# Tuning a nanobody against TnpV

A lone tyrosine, set on a helix, is the only aromatic residue in the patch of Enterococcus TnpV protein that this nanobody faces. Around it lie a few hydrophobic side chains and many polar and charged ones. Every structure and binding outcome described here is computed by a model, and none comes from an experiment.

Target sequence: MRQEGIVVPEVKISINPDHEDPLMSYGKMALSYLRENNQILVQTMMGDGTLMSYLHQKEDWATSQEVKVYQELKQKNPLPETMNIQVVEKHNQMLLSQAKELVTDQLIKSLPTNQMKLESDPFSN

Starting nanobody: DVQLQASGGGSVQAGGSLRLSCVASQNISSIEYMGWYRQVPGSQRERVALIAGDLIFYAGSVEGRFTISRDNAKNSIYLQMNNLKPEDSAVYYCRAFKGRSYWGQGTQVTVSS

Each candidate is built from the parent sequence, meaning the best design so far, and is compared with it.

## Candidate 1: R95Y and F97L

Q: What happens when the binder's CDR3 trades an arginine for tyrosine and a phenylalanine for leucine?

A: With R95Y and F97L, the candidate ranks worse. R95 forms a salt bridge with the target's D60, whereas the uncharged Y95 only grazes target T63. L97 keeps the phenylalanine's contact with D60 and adds target S64, but the pose shifts, and binder Y33 and Q44 lose touch with target T63 and M24, respectively. Either replacement could be responsible, and neither is kept.

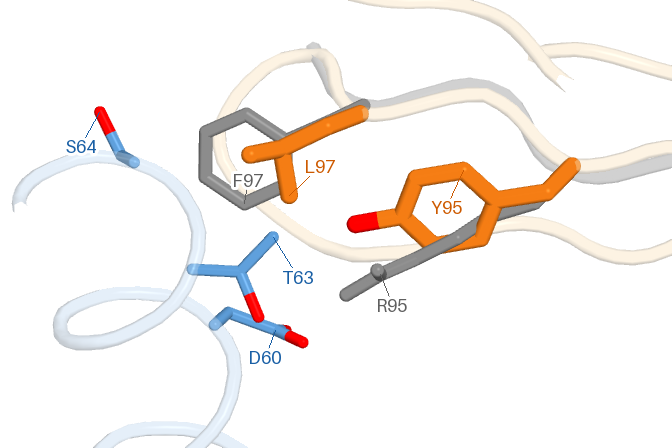
R95Y and F97L near target D60, T63 and S64, with the old binder laid onto the new pose, old side chains in gray, new ones in orange and target residues in blue. Only one of the repeated predictions is pictured each time, with dashes for its possible hydrogen bonds; only those that persist from model to model count as bonds in the text.

## Candidate 2: Y33F and R95N

Q: How does the binder fare without a hydroxyl in CDR1 and with a short, neutral side chain at position 95?

A: Y33F with R95N gives a better predicted binder. Y33 rests against target T63 and S64 and hydrogen-bonds to S64. F33 gives up that bond but keeps the packing and reaches target V67, a natural partner for a nonpolar ring. N95 drops the D60 salt bridge and makes no lasting contact.

Nearby, binder L50 takes over from L55 against V67, and F97 gains contact with S64. Improved packing may outweigh the lost polar bonds, though this candidate cannot divide the credit. Both replacements enter the parent sequence.

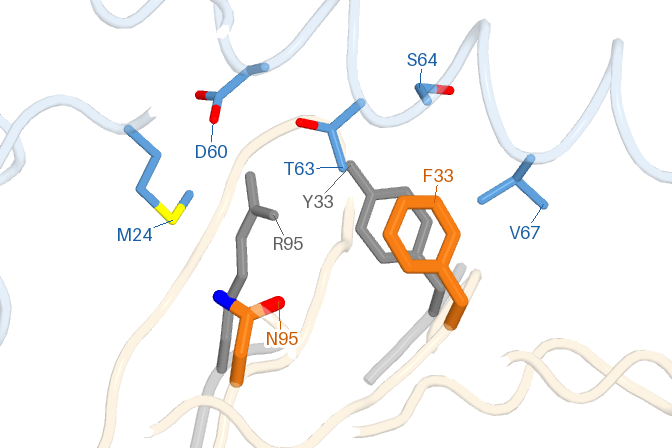
Y33F and R95N with target M24, D60, T63, S64 and V67.

## Candidate 3: L55F and F97G

Q: What comes of adding a ring in CDR2 while removing one from CDR3?

A: L55F with F97G ranks far worse. In the parent sequence, L55 lies against target Y70, Q71 and K74, and F97 covers target D60 and S64. The model cannot place the variant with confidence. Glycine removes a packing surface and loosens the backbone, which may contribute, but there are no reliable new contacts to inspect.

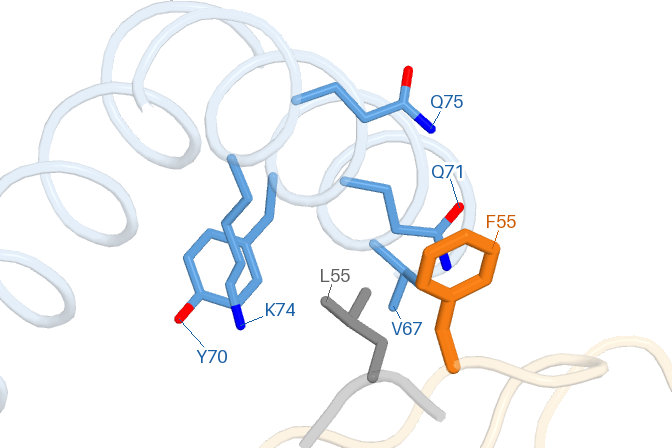
L55F beside target V67, Y70, Q71, K74 and Q75.

## Candidate 4: L55F

Q: What does phenylalanine at binder position 55 do by itself?

A: Predicted affinity is lower with L55F alone. The ring still meets target Q71 and K74 but loses leucine's contact with Y70. A flat, rigid side chain may fit this helix surface less well than a branched, flexible one. L55 stays.

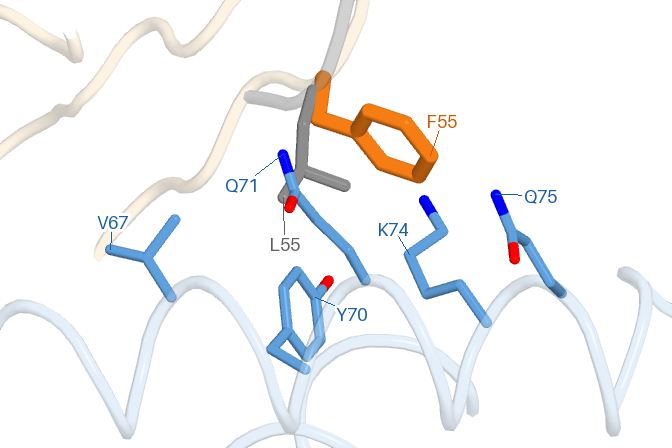
L55F with target V67, Y70, Q71, K74 and Q75.

## Candidate 5: L55F and N95R

Q: How does the same ring behave when arginine returns to CDR3?

A: The pairing of L55F and N95R is predicted to bind far worse. F55 touches only target Q71, losing Y70 and K74. R95 restores the salt bridge to target D60 that asparagine lacks, yet the candidate still falls well behind. An attractive charge pair does not guarantee a better interface.

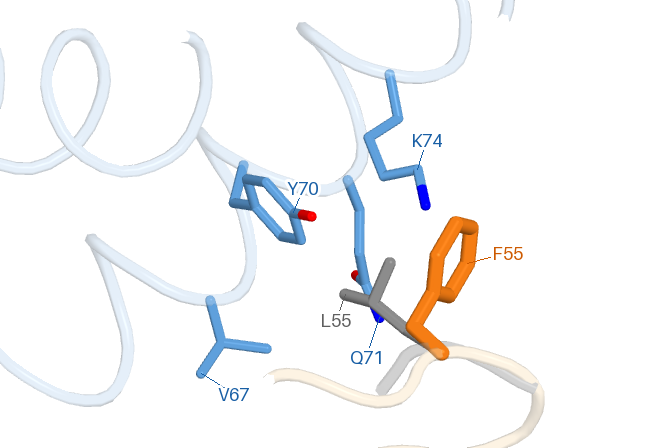
L55F near target V67, Y70, Q71 and K74.

## Candidate 6: K98R

Q: Does exchanging one positive CDR3 side chain for another matter?

A: K98R ranks about the same. Neither lysine nor arginine holds a consistent contact with the target, and the charge is preserved, so the interface appears little affected. The parent sequence keeps K98.

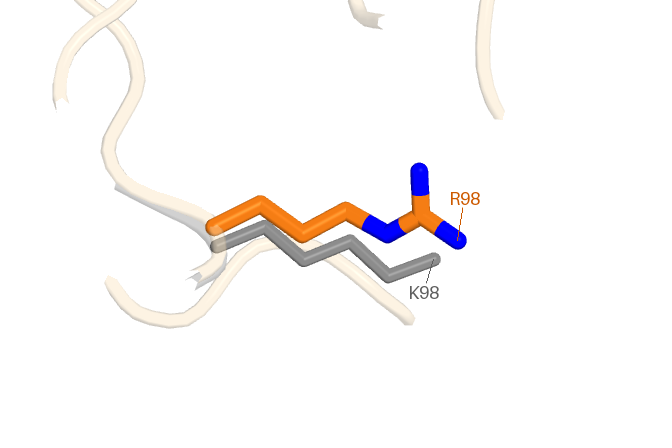
K98R, with no target residue close enough to be drawn.

## Candidate 7: L55F and K98R

Q: What if that arginine is combined with phenylalanine in CDR2?

A: Together, L55F and K98R make a far poorer predicted binder. F55 retains leucine's contacts with target Y70, Q71 and K74 and even adds V67, while position 98 still has no regular partner. The contacts do not explain the drop, and the pair is discarded.

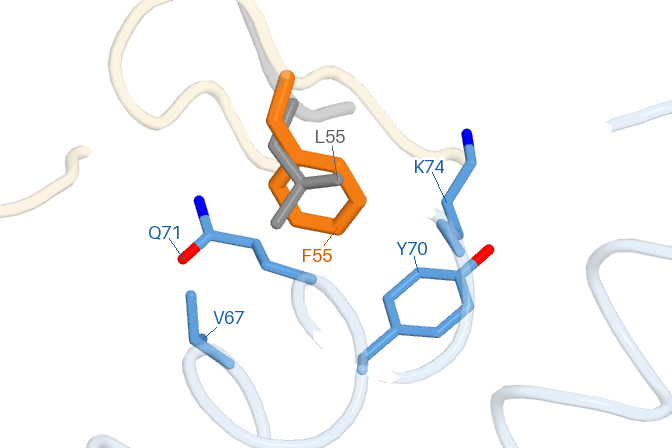
L55F alongside target V67, Y70, Q71 and K74.

## Candidate 8: R100D and Y102F

Q: How does CDR3 respond to a charge reversal and the removal of a hydroxyl?

A: By the model, R100D with Y102F is far less likely to bind. R100 forms a salt bridge with D18 in a target loop, whereas D100 sits near the similarly negative target D60. The pose shifts, and binder L50 leaves target V67 while binder E63 settles against target Q93.

Position 102 makes no sustained contact with either ring. Turning attraction into repulsion is therefore the likelier cause, although R100D is not tested alone. The parent sequence is unchanged.

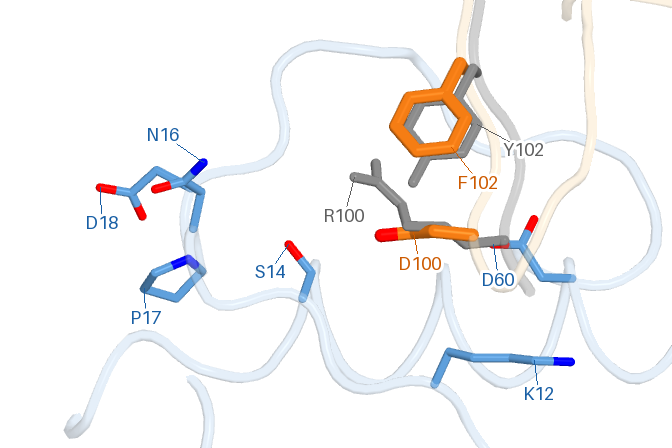
R100D and Y102F with target residues including N16, P17, D18 and D60.

## Candidate 9: F57W

Q: What does a larger aromatic side chain do at position 57 in CDR2?

A: Predicted affinity is higher with F57W. F57 sits against target V67, Y70 and L96; W57 keeps Y70 and L96 and exchanges V67 for N92. The neighbouring binder residue I56 gains a backbone hydrogen bond to Y70, binder E63 forms a salt bridge with target K90, and binder F97 reaches target T63. Binder R47 also no longer lies close to the positive target K100.

There are costs, as binder Q44 loses target M24 and L55 loses Y70. Still, the broad indole plausibly fills the space between Y70 and L96 better and helps seat its neighbours. F57W joins Y33F and R95N in the parent sequence.

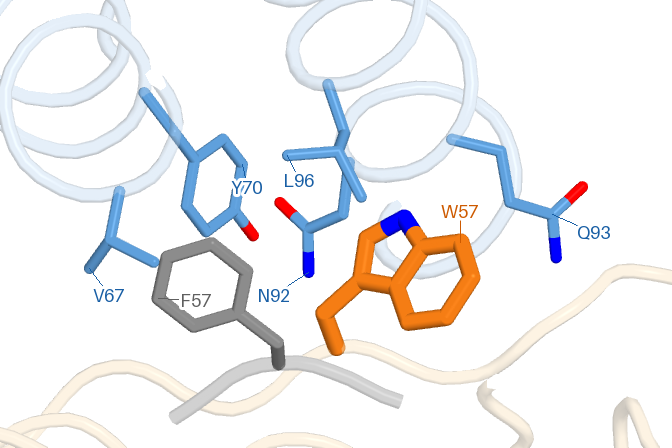
F57W among target V67, Y70, N92, Q93 and L96.

## Candidate 10: L55F and N95R

Q: With W57 in place, how do phenylalanine at 55 and arginine at 95 fare?

A: L55F with N95R ranks far worse than the new parent sequence. There, L55 leans on target Q71 and K74, while N95 has no stable partner. The variant yields no dependable binding arrangement, so the loss cannot be traced to a particular contact.

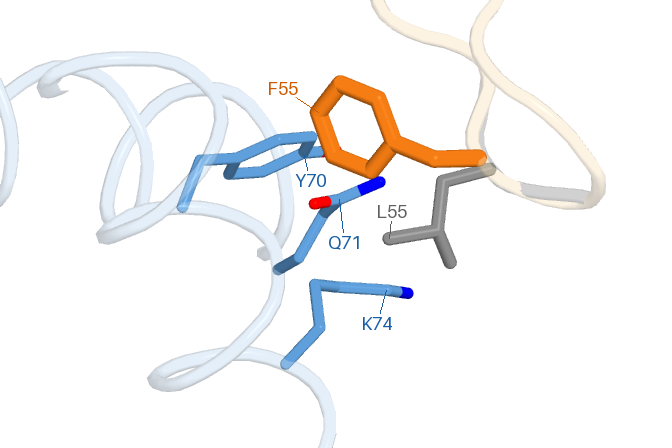
L55F near target Y70, Q71 and K74, with the variant laid onto the earlier design's pose.

## Candidate 11: L55F and F97G

Q: And how does this parent sequence take a ring at 55 with glycine at 97?

A: Predicted binding is far worse with L55F and F97G. Besides altering the residue facing target Q71 and K74, the pair removes a ring that now spans target D60, T63 and S64. The model again finds no convincing placement. Because F97G only appears alongside L55F, its own cost remains uncertain.

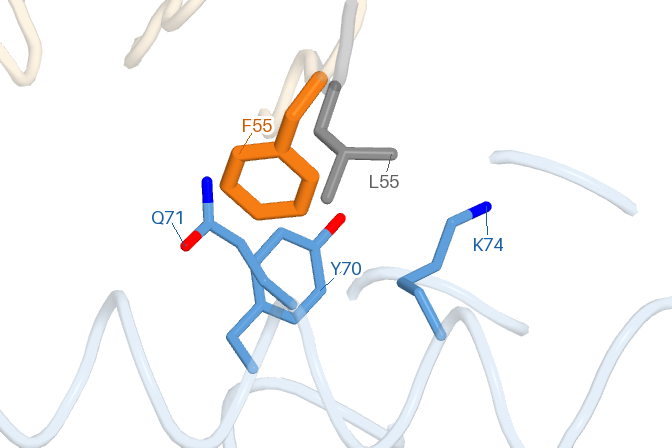
L55F overlaid on the earlier design's pose, beside target Y70, Q71 and K74.

## Candidate 12: F33L and L55I

Q: What follows from leucine in CDR1 and isoleucine in CDR2, both still hydrophobic?

A: F33L with L55I is a far poorer predicted binder. F33 contacts target T63, S64 and V67, and L55 contacts Q71 and K74, but the variant's position is too uncertain to assign new contacts. Leucine may cover less surface than the ring, and isoleucine branches closer to the backbone than leucine. Either shape change could matter, and neither is adopted.

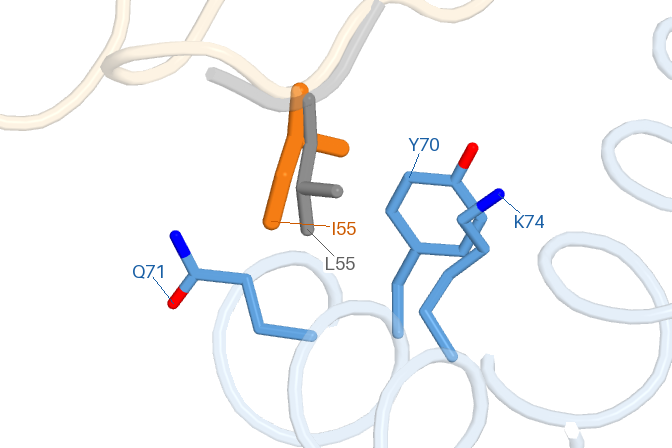
L55I with target Y70, Q71 and K74, the variant superimposed on the earlier design's pose.

## Candidate 13: L55F

Q: What does phenylalanine at 55 do alone, now that tryptophan is close by?

A: L55F leaves the nanobody far less likely to bind, by the model. Leucine's contacts with target Q71 and K74 give way to a complex that cannot be modelled confidently. The penalty is larger than with F57, suggesting that CDR2 has less room for another ring beside W57. L55F alone could thus account for the results of candidates 10 and 11.

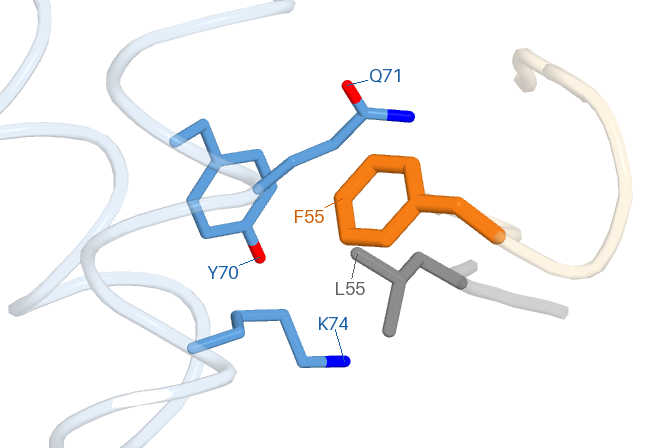
L55F next to target Y70, Q71 and K74.

## Candidate 14: Y58L and R100L

Q: What happens when leucine replaces both a CDR2 tyrosine and a CDR3 arginine?

A: With Y58L and R100L, predicted affinity is far lower. Y58 lies against target E89 and makes a backbone hydrogen bond to Q93, while L58 merely brushes Q93. R100, which in this parent sequence pairs with target D21, becomes a leucine that only skims D60.

Binder L55 regains target Y70 and binder S101 adds a hydrogen bond to D60, but F97 loses target T63. Leucine seems poorly matched to these polar surroundings, though the two effects cannot be separated. Both are dropped.

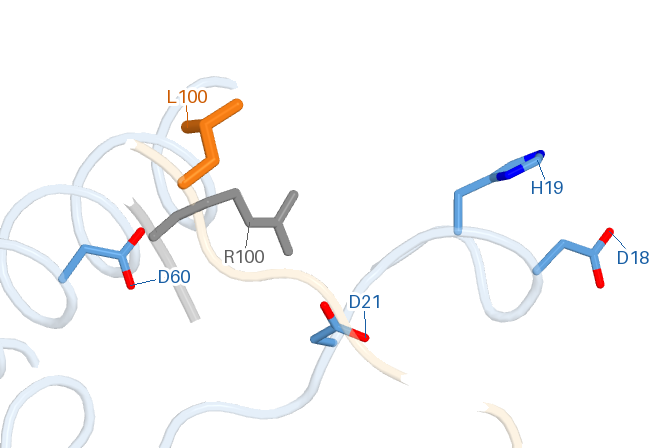
R100L with target D18, H19, D21 and D60.

## Candidate 15: N95R

Q: What is the effect of restoring the original arginine at 95 and nothing else?

A: N95R ranks far worse. Where asparagine has no firm contact, arginine rebuilds the salt bridge to target D60. Binder S101 also gains a hydrogen bond to D60, and L55 returns to target Y70.

Across the interface, however, binder W57 loses target N92, E63 loses its salt bridge to target K90, and G64 loses its backbone hydrogen bond to target E89. Accommodating the long arginine may draw the binder away from that helix. N95 stays.

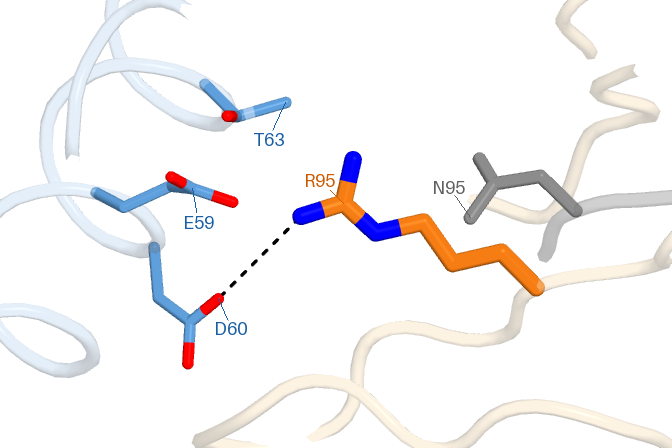
N95R near target E59, D60 and T63.

## Candidate 16: K98R

Q: How does arginine at CDR3 position 98 behave alongside W57?

A: This time K98R is predicted to bind far worse, and K98 is retained. Neither side chain engages the target steadily, yet binder L55 loses target Q71, I56 loses its backbone hydrogen bond to target Y70, and W57 loses target N92. The effect looks indirect, and the contacts do not reveal how it arises. A replacement that is neutral in one parent sequence can be costly in another.

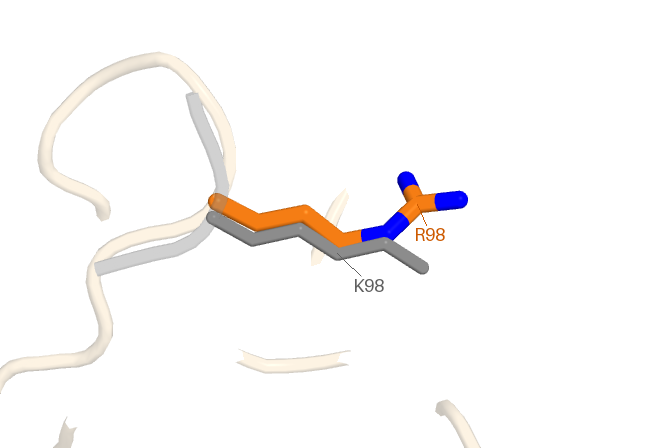
K98R, with no target residue near enough to appear.

## The resulting design: Y33F, F57W and R95N

Candidate 9 is the best design overall. It ranks far better than the starting nanobody, and its interface is predicted with confidence.

Final sequence: DVQLQASGGGSVQAGGSLRLSCVASQNISSIEFMGWYRQVPGSQRERVALIAGDLIWYAGSVEGRFTISRDNAKNSIYLQMNNLKPEDSAVYYCNAFKGRSYWGQGTQVTVSS

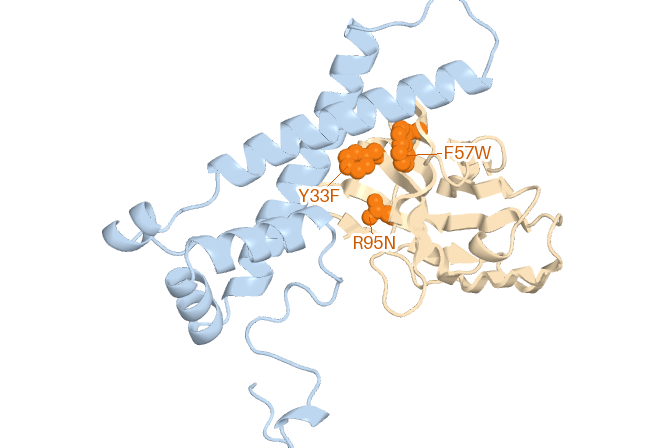
The whole final complex, with the target in pale blue, the binder in pale orange and the side chains that differ from the start as orange spheres.

## What TnpV wants from a binder

The predictions favor aromatic side chains laid against the target's helices. Binder W57 meets target Y70, N92 and L96, and tryptophan outperforms phenylalanine there. Binder F33 and F97 cover the target stretch from D60 to V67, though neither is varied alone. Leucine suits position 55, facing target Q71 and K74.

Polar contacts surround this core. Binder I56, Y58 and G64 make backbone hydrogen bonds, while R47, E63 and R100 pair with target E66, K90 and D21, respectively. Paired replacements suggest keeping tyrosine at 58 and a positive charge at 100, near the acidic loop. The framework contributes too, with Y37, R45 and W103 gathered around target M24.

At binder position 95, the predictions favor short, neutral asparagine over arginine, despite the salt bridge arginine offers. They argue against phenylalanine at 55 and, once W57 is present, arginine at 98. More tentatively, they also discourage stripping the rings from 33 or 97, or bringing a negative side chain close to target D60.